# Fitting a nanobody to an FAD-binding domain

The surface that the binder covers is made of β-strands, neighbouring loops and a short stretch of helix. It belongs to our target, the FR-type FAD-binding domain of the carnitine monooxygenase reductase subunit from Escherichia coli.

Target sequence: YQMFEVQVSQVEPLTEQVKRFTLVATDGKPLPAFTGGSHVIVQMSDGDNQYSNAYSLLSSPHDTSCYQIAVRLEENSRGGSRFLHQQVKVGDRLTISTPNNLFALI

Starting nanobody (VHH): DVQLVESGGGLVQPGGSLRLSCAASGFTFRFGTMGWFRQAPGKEREFIGAILLRFGKPYYAVSEKGRFTISRDNSKNTLYLQMNSLRPEDTAVYYCAASDYFVDNGPAFLYAYWGQGTLVTVSS

Structure prediction before any mutation:
Amino acid sequence: YQMFEVQVSQVEPLTEQVKRFTLVATDGKPLPAFTGGSHVIVQMSDGDNQYSNAYSLLSSPHDTSCYQIAVRLEENSRGGSRFLHQQVKVGDRLTISTPNNLFALI
Amino acid sequence: DVQLVESGGGLVQPGGSLRLSCAASGFTFRFGTMGWFRQAPGKEREFIGAILLRFGKPYYAVSEKGRFTISRDNSKNTLYLQMNSLRPEDTAVYYCAASDYFVDNGPAFLYAYWGQGTLVTVSS
């Protein structure tokens, strides 16, 4: 996986436990293209802890202006999903992988 | 060098129980997550569950929740998998895995370190 930086452009609560994050390129250019069923690795740090999670890309693969991920927070989570829900705001930068599709159909 | 060594596998009858152990060496407090996976013949590795090492609380895949319990002994640097009410479909090679990151959604490719596996056979 190749890692690069993106910026959070929107954070939308979908349910009490699920937020949708919209991610854009930091330079205003198109993001790397992907296929349906792709995911990205999101790496995060709070200074003391390092987090790494994979999230499915939910946006249209035909729209390279953004990626969207849905992040579910379990009540007792202490991992990266809690960090995304509690610490990450619009304007923050995240390090993510290029899209990968481990489950691509033949 | 990081090494993970599984033990405790074997033949067990349906309805039986086994406790697997994973002895970890070559790391101190760098591992963010330790977990268990299994692989049945001809299938992909399946996530069972993991512990975020700093917090000590396990989490599990949705399937088989309640039959399997993950715990650890920090003094022995050992992760455990207690498996109860075993069924023939639980027959697999069971792997211990670790990541330098806190991982809370379980895909195998997020884990950098793997044991050799221990075979569990559930058969009458």

Residues are numbered sequentially along each chain, without an antibody numbering scheme. Mutations always refer to the binder, whose recognition loops are called CDRs. Each trial mutates the incumbent, the best design so far, and is judged against it. All structures and outcomes here are computed predictions, and none has been verified by measurement.

## Trial 1: Y101H, N105R, F109W

Q: Is the CDR3 combination Y101H, N105R and F109W affinity-enhancing, affinity-reducing or affinity-neutral?

A: Affinity-reducing, by prediction. Neither the starting design nor this variant can be placed reliably on the target, so contacts cannot explain the difference.

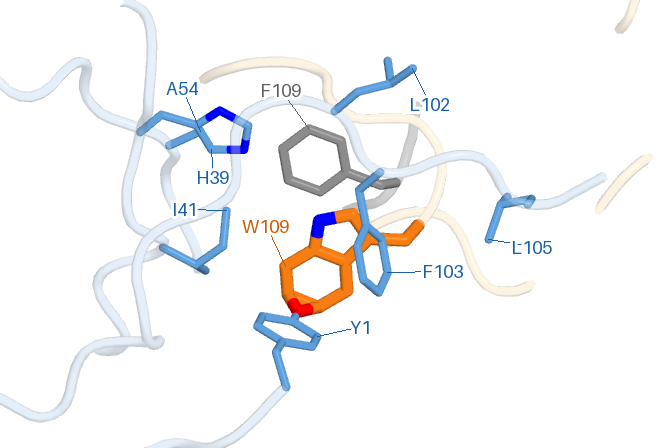
F109W near target Y1, H39 and I41, with the old side chain gray, the new one orange and target residues blue. Each close-up shows one of several predicted models, with close polar atoms joined by dashes; the description keeps to bonds found in a majority of the models.

## Trial 2: F109T

Q: Could you check whether F109T gives the target a stronger partner than the incumbent?

A: No, a weaker one is predicted. A small polar side chain replaces an aromatic ring in CDR3, and the binder's placement remains uncertain.

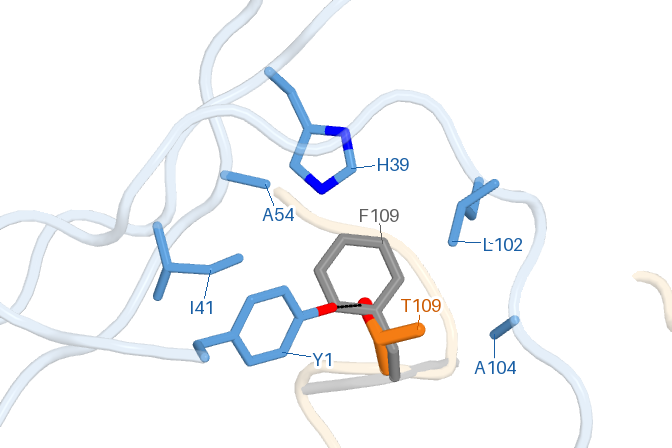
F109T with target Y1, H39 and I41.

## Trial 3: Y101L, F109Y, L110G

Q: What do Y101L, F109Y and L110G do to the interaction with the target?

A: They loosen the modelled interaction. CDR3 loses a ring at 101, gains a hydroxyl at 109 and loses its side chain at 110, with no dependable pose to show which matters.

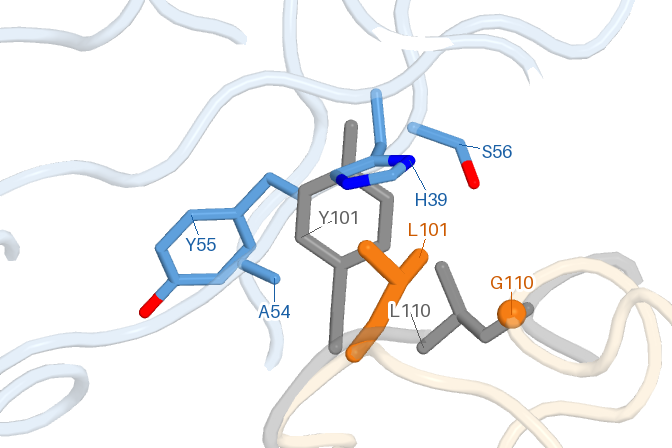
Y101L and L110G near target H39, A54 and Y55, with the old binder laid onto the new pose.

## Trial 4: V103T

Q: How would you categorise the effect of V103T on affinity?

A: As affinity-reducing in the model. Threonine keeps the branched shape of this CDR3 valine while adding polarity, but the complex is too uncertain to supply an explanation.

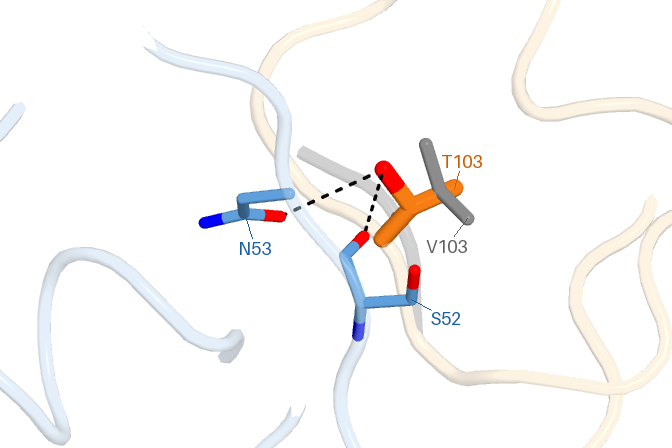
V103T with target S52 and N53.

## Trial 5: Y101F, N105Q, F109V

Q: Do Y101F, N105Q and F109V give the target a stronger partner?

A: Yes, a far stronger predicted partner, which becomes the incumbent. A credible pose now appears. Binder F101 lies against target Q43, Q50, Y51 and S52. Binder Q105 rests on target N53 and A54, hydrogen-bonding to the latter's backbone, while binder V109 meets target Y1 and I41.

Shedding a hydroxyl, lengthening an amide side chain and shrinking a hydrophobic one may together let CDR3 settle on the strands. No single mutation can take the credit.

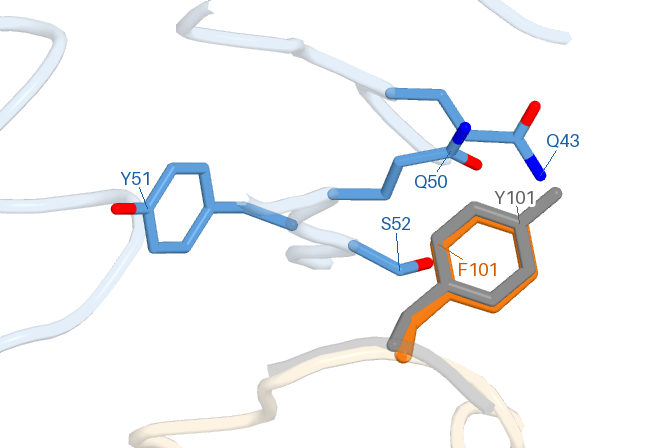
Y101F with target Q43, Q50, Y51 and S52.

## Trial 6: L52G, R54Q, F55S

Q: What happens to the interaction with L52G, R54Q and F55S in CDR2?

A: It is predicted to loosen greatly. Binder F55 lies against target R78 and binder L52 grazes it, whereas their replacements make no lasting contact. Binder R54's hydrogen bond to target N49 dwindles to a light touch.

In CDR3, F102 trades target N49 for G79, and binder D104 loses its contacts with target N53 and G79. This suggests that CDR2 helps position CDR3.

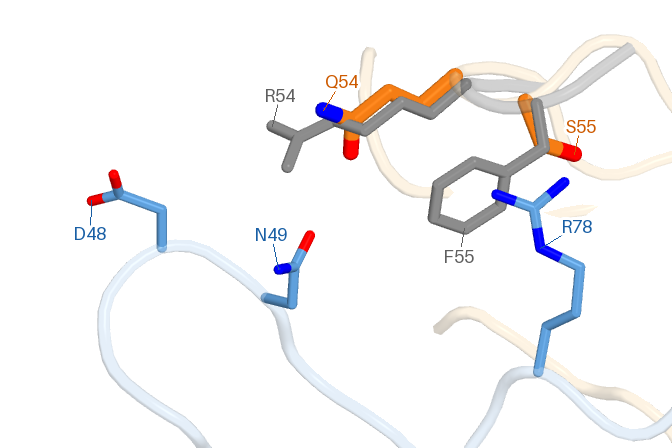
R54Q and F55S with target D48, N49 and R78.

## Trial 7: R54D, D104E, L110F

Q: Do R54D, D104E and L110F enhance affinity, reduce it or leave it unchanged?

A: They sharply reduce predicted affinity, and the pose becomes uncertain. In the incumbent's CDR3, D104 hydrogen-bonds to target N53, S77 and S81, while binder L110 nestles against target I41, S52, N53 and A54. Larger side chains may fit these sites poorly, and reversing the charge at binder position 54 could also contribute.

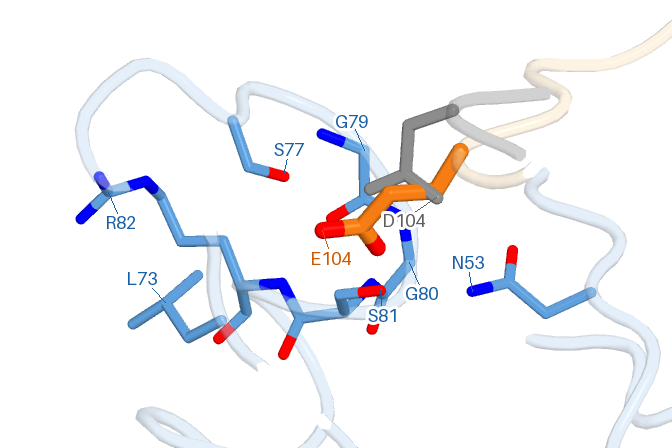
D104E near target N53, S77 and S81, with the variant laid onto the earlier pose.

## Trial 8: L52Y, D104N, L110N

Q: Could you check whether L52Y, D104N and L110N make a stronger partner?

A: No, a much weaker one is expected, with no reliable placement. Asparagine removes the charge at binder position 104, which probably suits the hydrogen-bond donors around target S81. At binder position 110, it makes a hydrophobic contact residue polar.

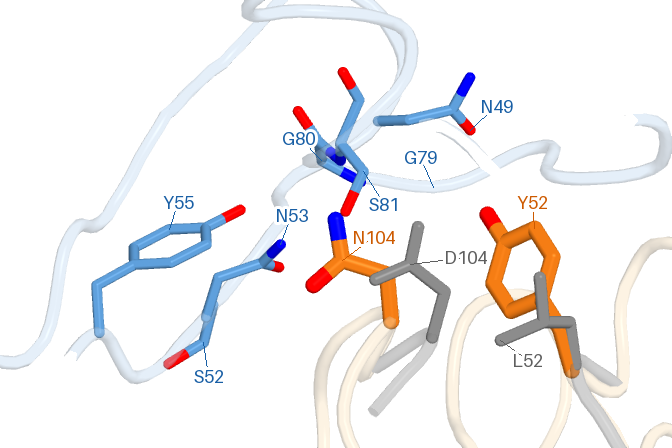
D104N and L52Y near target N49, N53 and S81, overlaid on the earlier pose.

## Trial 9: D104Y, Q105L, P107R

Q: What do D104Y, Q105L and P107R do to the interaction?

A: They loosen it severely in the model, leaving the pose unresolved. Tyrosine is unlikely to reproduce binder D104's compact bonding, and leucine lacks the amide of binder Q105. Binder P107 only brushes target A54, although its ring may stiffen CDR3.

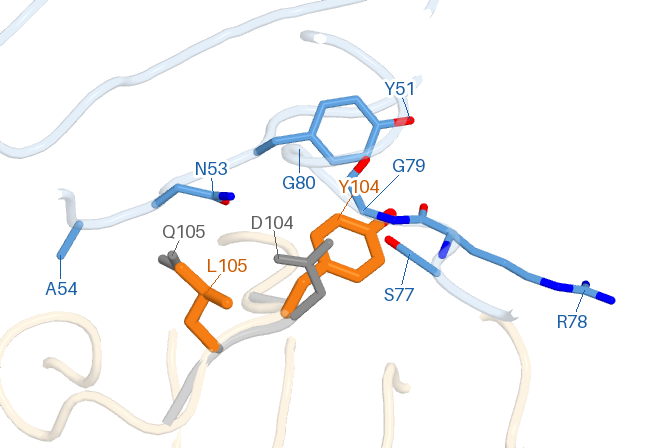
D104Y and Q105L near target N53, A54 and S77, overlaid on the earlier pose.

## Trial 10: R54K, D104E, V109E

Q: Which affinity category fits R54K, D104E and V109E?

A: Affinity-reducing, as computed. Binder K54 keeps the hydrogen bond to target N49, and binder E109 adds bonds to target Y1, H39 and N100. Binder E104 still bonds to target S77, but exchanges target N53 and S81 for the backbone of R78 and G79. Glutamate may be too long for the original arrangement, and new hydrogen bonds do not guarantee a better design.

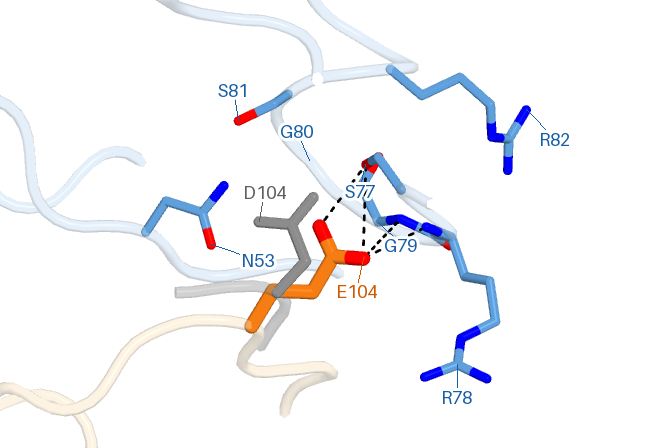
D104E with target N53, S77, R78, G79 and S81.

## Trial 11: V103A, D104E, V109L

Q: Does the target gain a stronger partner from V103A, D104E and V109L?

A: No, a far weaker one is predicted, without a trustworthy pose. Binder V103 only skims target S52, while the other two mutations lengthen side chains already seated on the target. Even conservative changes may together spoil the fit of CDR3.

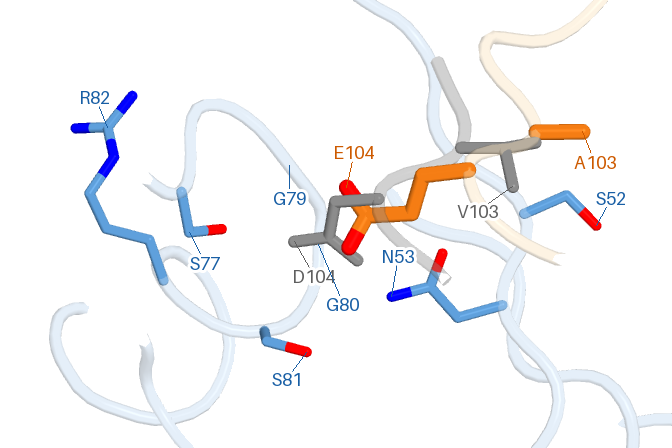
D104E and V103A with target S52, N53 and S81.

## Trial 12: R54H

Q: What does R54H do to the interaction?

A: It greatly loosens the predicted interaction, and no clear pose remains. Arginine and lysine at this CDR2 position both hydrogen-bond to target N49. Histidine, shorter and mostly uncharged, may lack the reach or charge that suits this loop, which includes the acidic target D48.

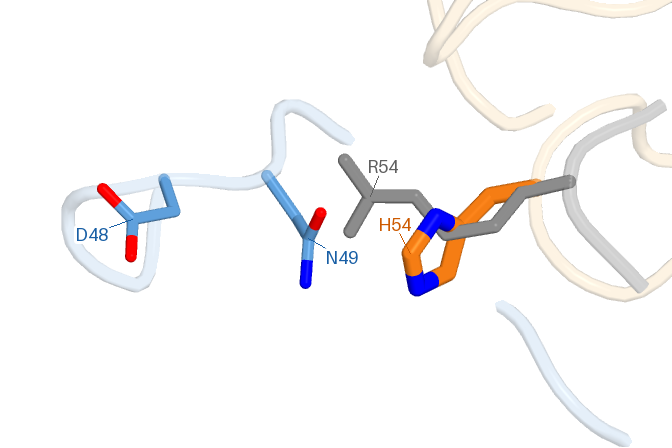
R54H with target D48 and N49.

## Trial 13: F101I

Q: Is F101I affinity-enhancing, affinity-reducing or affinity-neutral?

A: Strongly affinity-reducing in the model, with placement now in doubt. Binder F101 spreads across target Q43 and Q50 through S52. Isoleucine is also hydrophobic, so the broad, flat shape of the ring is probably what matters.

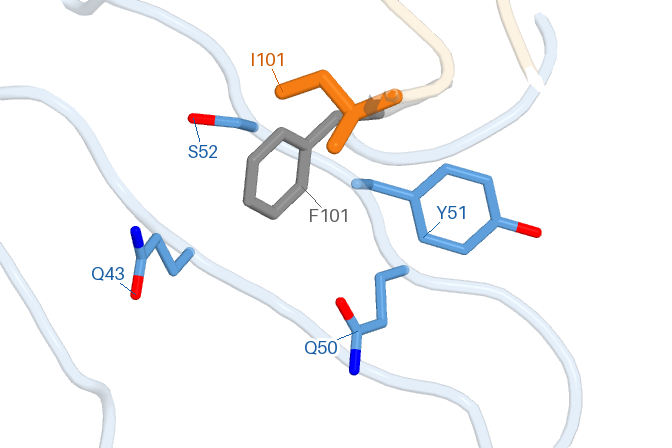
F101I with target Q43, Q50, Y51 and S52.

## Trial 14: D104S

Q: Would you check whether D104S makes a stronger partner than the incumbent?

A: No, a weaker one, by prediction. The hydrogen bonds to target N53, S77 and S81 disappear, leaving faint contact with target N53 and G79. Binder F55 also leaves target R78. This lone mutation shows the aspartate's value: serine is probably too short, and lacks the charge that suits the start of a helix.

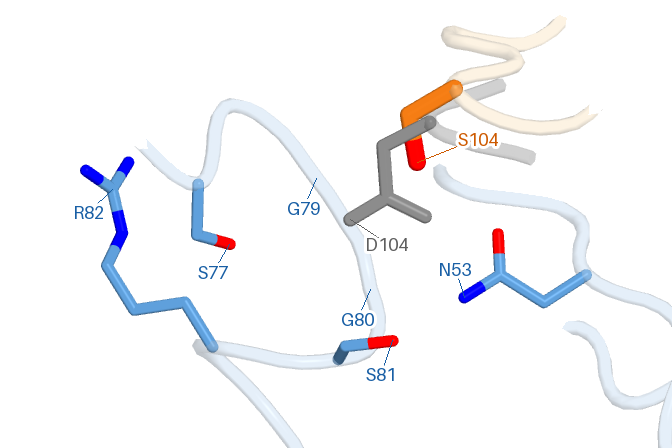
D104S with target N53, S77, G79 and S81.

## Trial 15: F55D, F101K, D104L

Q: How do F55D, F101K and D104L affect the interaction?

A: They are expected to loosen it drastically, and the pose is unreliable. Two packing rings become charged and a hydrogen-bonding carboxylate becomes hydrophobic, so all three sites plausibly receive unsuitable chemistry.

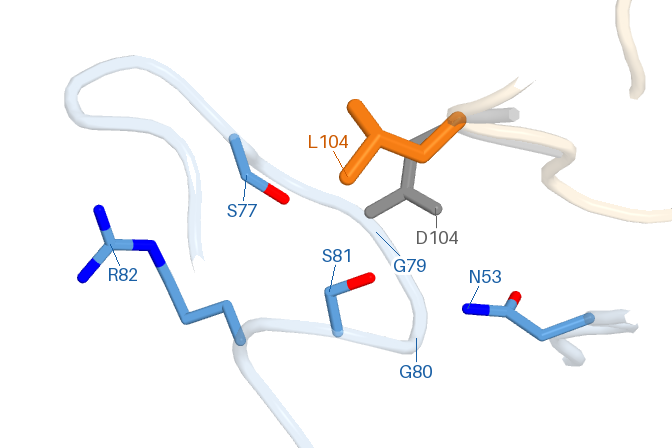
D104L near target N53, S77 and S81, overlaid on the earlier pose.

## Trial 16: L52Y

Q: How would you categorise L52Y on its own?

A: Roughly affinity-neutral in the prediction, so the incumbent stays. A glancing contact with target R78 gives way to a hydrogen bond with target N49, and binder R54 gains a bond to the backbone of target D48. Binder F102 leaves target N49 for R78 and G79. Gains and losses appear to cancel.

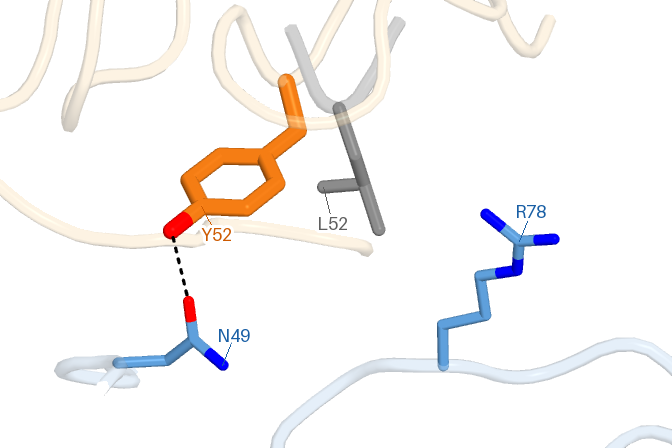
L52Y with target N49 and R78.

## Trial 17: F102I

Q: Does F102I give the target a stronger partner?

A: Yes, a much stronger one is predicted, and the mutation is carried forward. Both versions of this CDR3 residue sit against target N49 and Y51 and pair backbone to backbone with target Q50 and S52. These unchanged contacts do not explain the gain. One possibility is that β-branched isoleucine favors the extended shape needed for strand pairing.

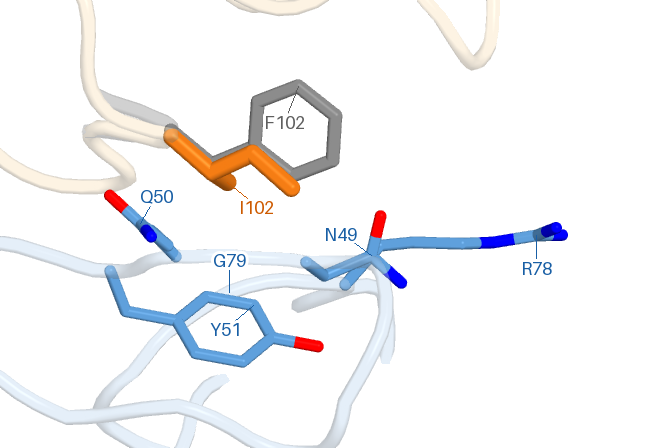
F102I with target N49, Q50 and Y51.

## Trial 18: F55Y, D104G, V109A

Q: What do F55Y, D104G and V109A do to the interaction?

A: They loosen the computed interaction greatly, leaving no convincing pose. Glycine removes binder D104's carboxylate, alanine offers less surface to target Y1 and I41, and tyrosine adds a hydroxyl to the ring beside target R78. Given D104S, the missing carboxylate is a likely contributor.

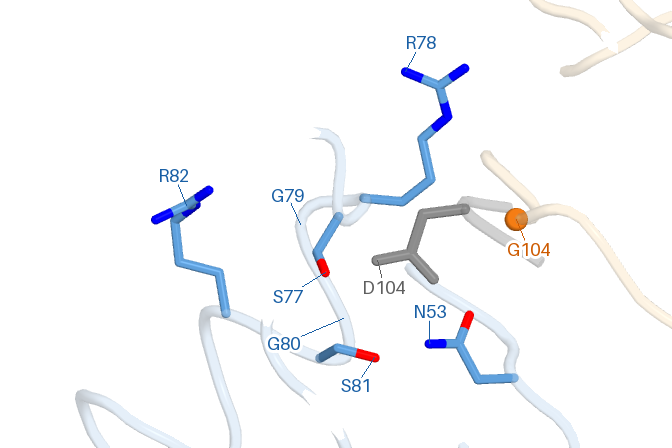
D104G with target N53, S77, G80 and S81.

## Trial 19: L52Y, P58T, P107Y

Q: Are L52Y, P58T and P107Y together affinity-enhancing, affinity-reducing or affinity-neutral?

A: Strongly affinity-enhancing, as modelled, and all three are kept. In CDR3, P107 by now rests on target L105, and its larger replacement also reaches target I106. In CDR2, Y52 lies along target R78 and bonds to its backbone, where leucine makes only fleeting contact. Binder K57 gains a bond to the backbone of target N76.

Neither proline nor threonine at binder position 58 keeps contact with the target. Since L52Y alone is about neutral in an earlier incumbent, any benefit from it may depend on the other mutations.

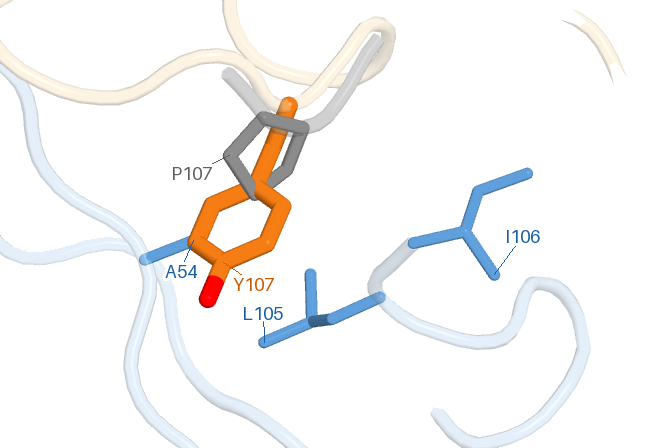
P107Y with target A54, L105 and I106.

## The design with L52Y, P58T, Y101F, F102I, N105Q, P107Y and F109V

The best design combines the mutations of trials 5, 17 and 19. Its interface is modelled with confidence, and it is predicted to bind far better than the starting nanobody.

Final sequence: DVQLVESGGGLVQPGGSLRLSCAASGFTFRFGTMGWFRQAPGKEREFIGAIYLRFGKTYYAVSEKGRFTISRDNSKNTLYLQMNSLRPEDTAVYYCAASDFIVDQGYAVLYAYWGQGTLVTVSS

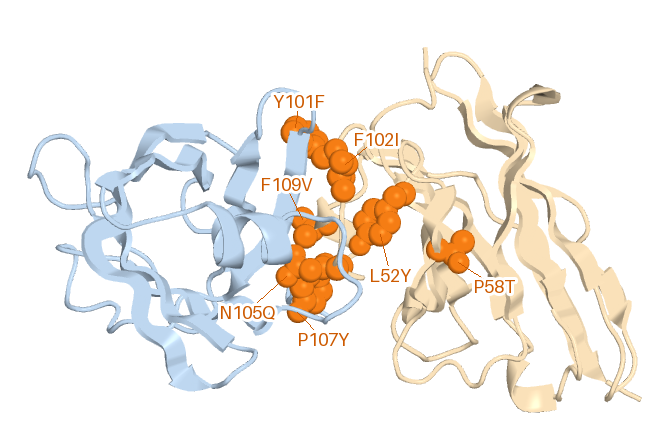
The whole final complex, with the target pale blue, the binder pale orange and side chains that differ from the start as orange spheres.

## What this target wants from a binder

The predictions favor a CDR3 that pairs with the target strand at Q50 through S52. Single mutations give the clearest support to a flat ring at binder position 101, isoleucine at 102 and aspartate at 104, which bonds to target N53, S77, G80 and S81. In CDR2, they favor a long, positive arginine at 54, facing target D48 and N49.

Support for the other positions comes from combined mutations and modelled contacts. These favor binder Y52 and F55 against target R78, binder Q105 bonding to the backbone of target A54, and binder Y107 over target L105 and I106. The binder's aliphatic V109 and L110 complete the CDR3 packing, while its K57 and framework E44 add contacts with target N76 and I106, respectively.

The predictions argue against replacing binder D104, removing the ring at 101, putting histidine at 54 or stripping CDR2 of its large side chains.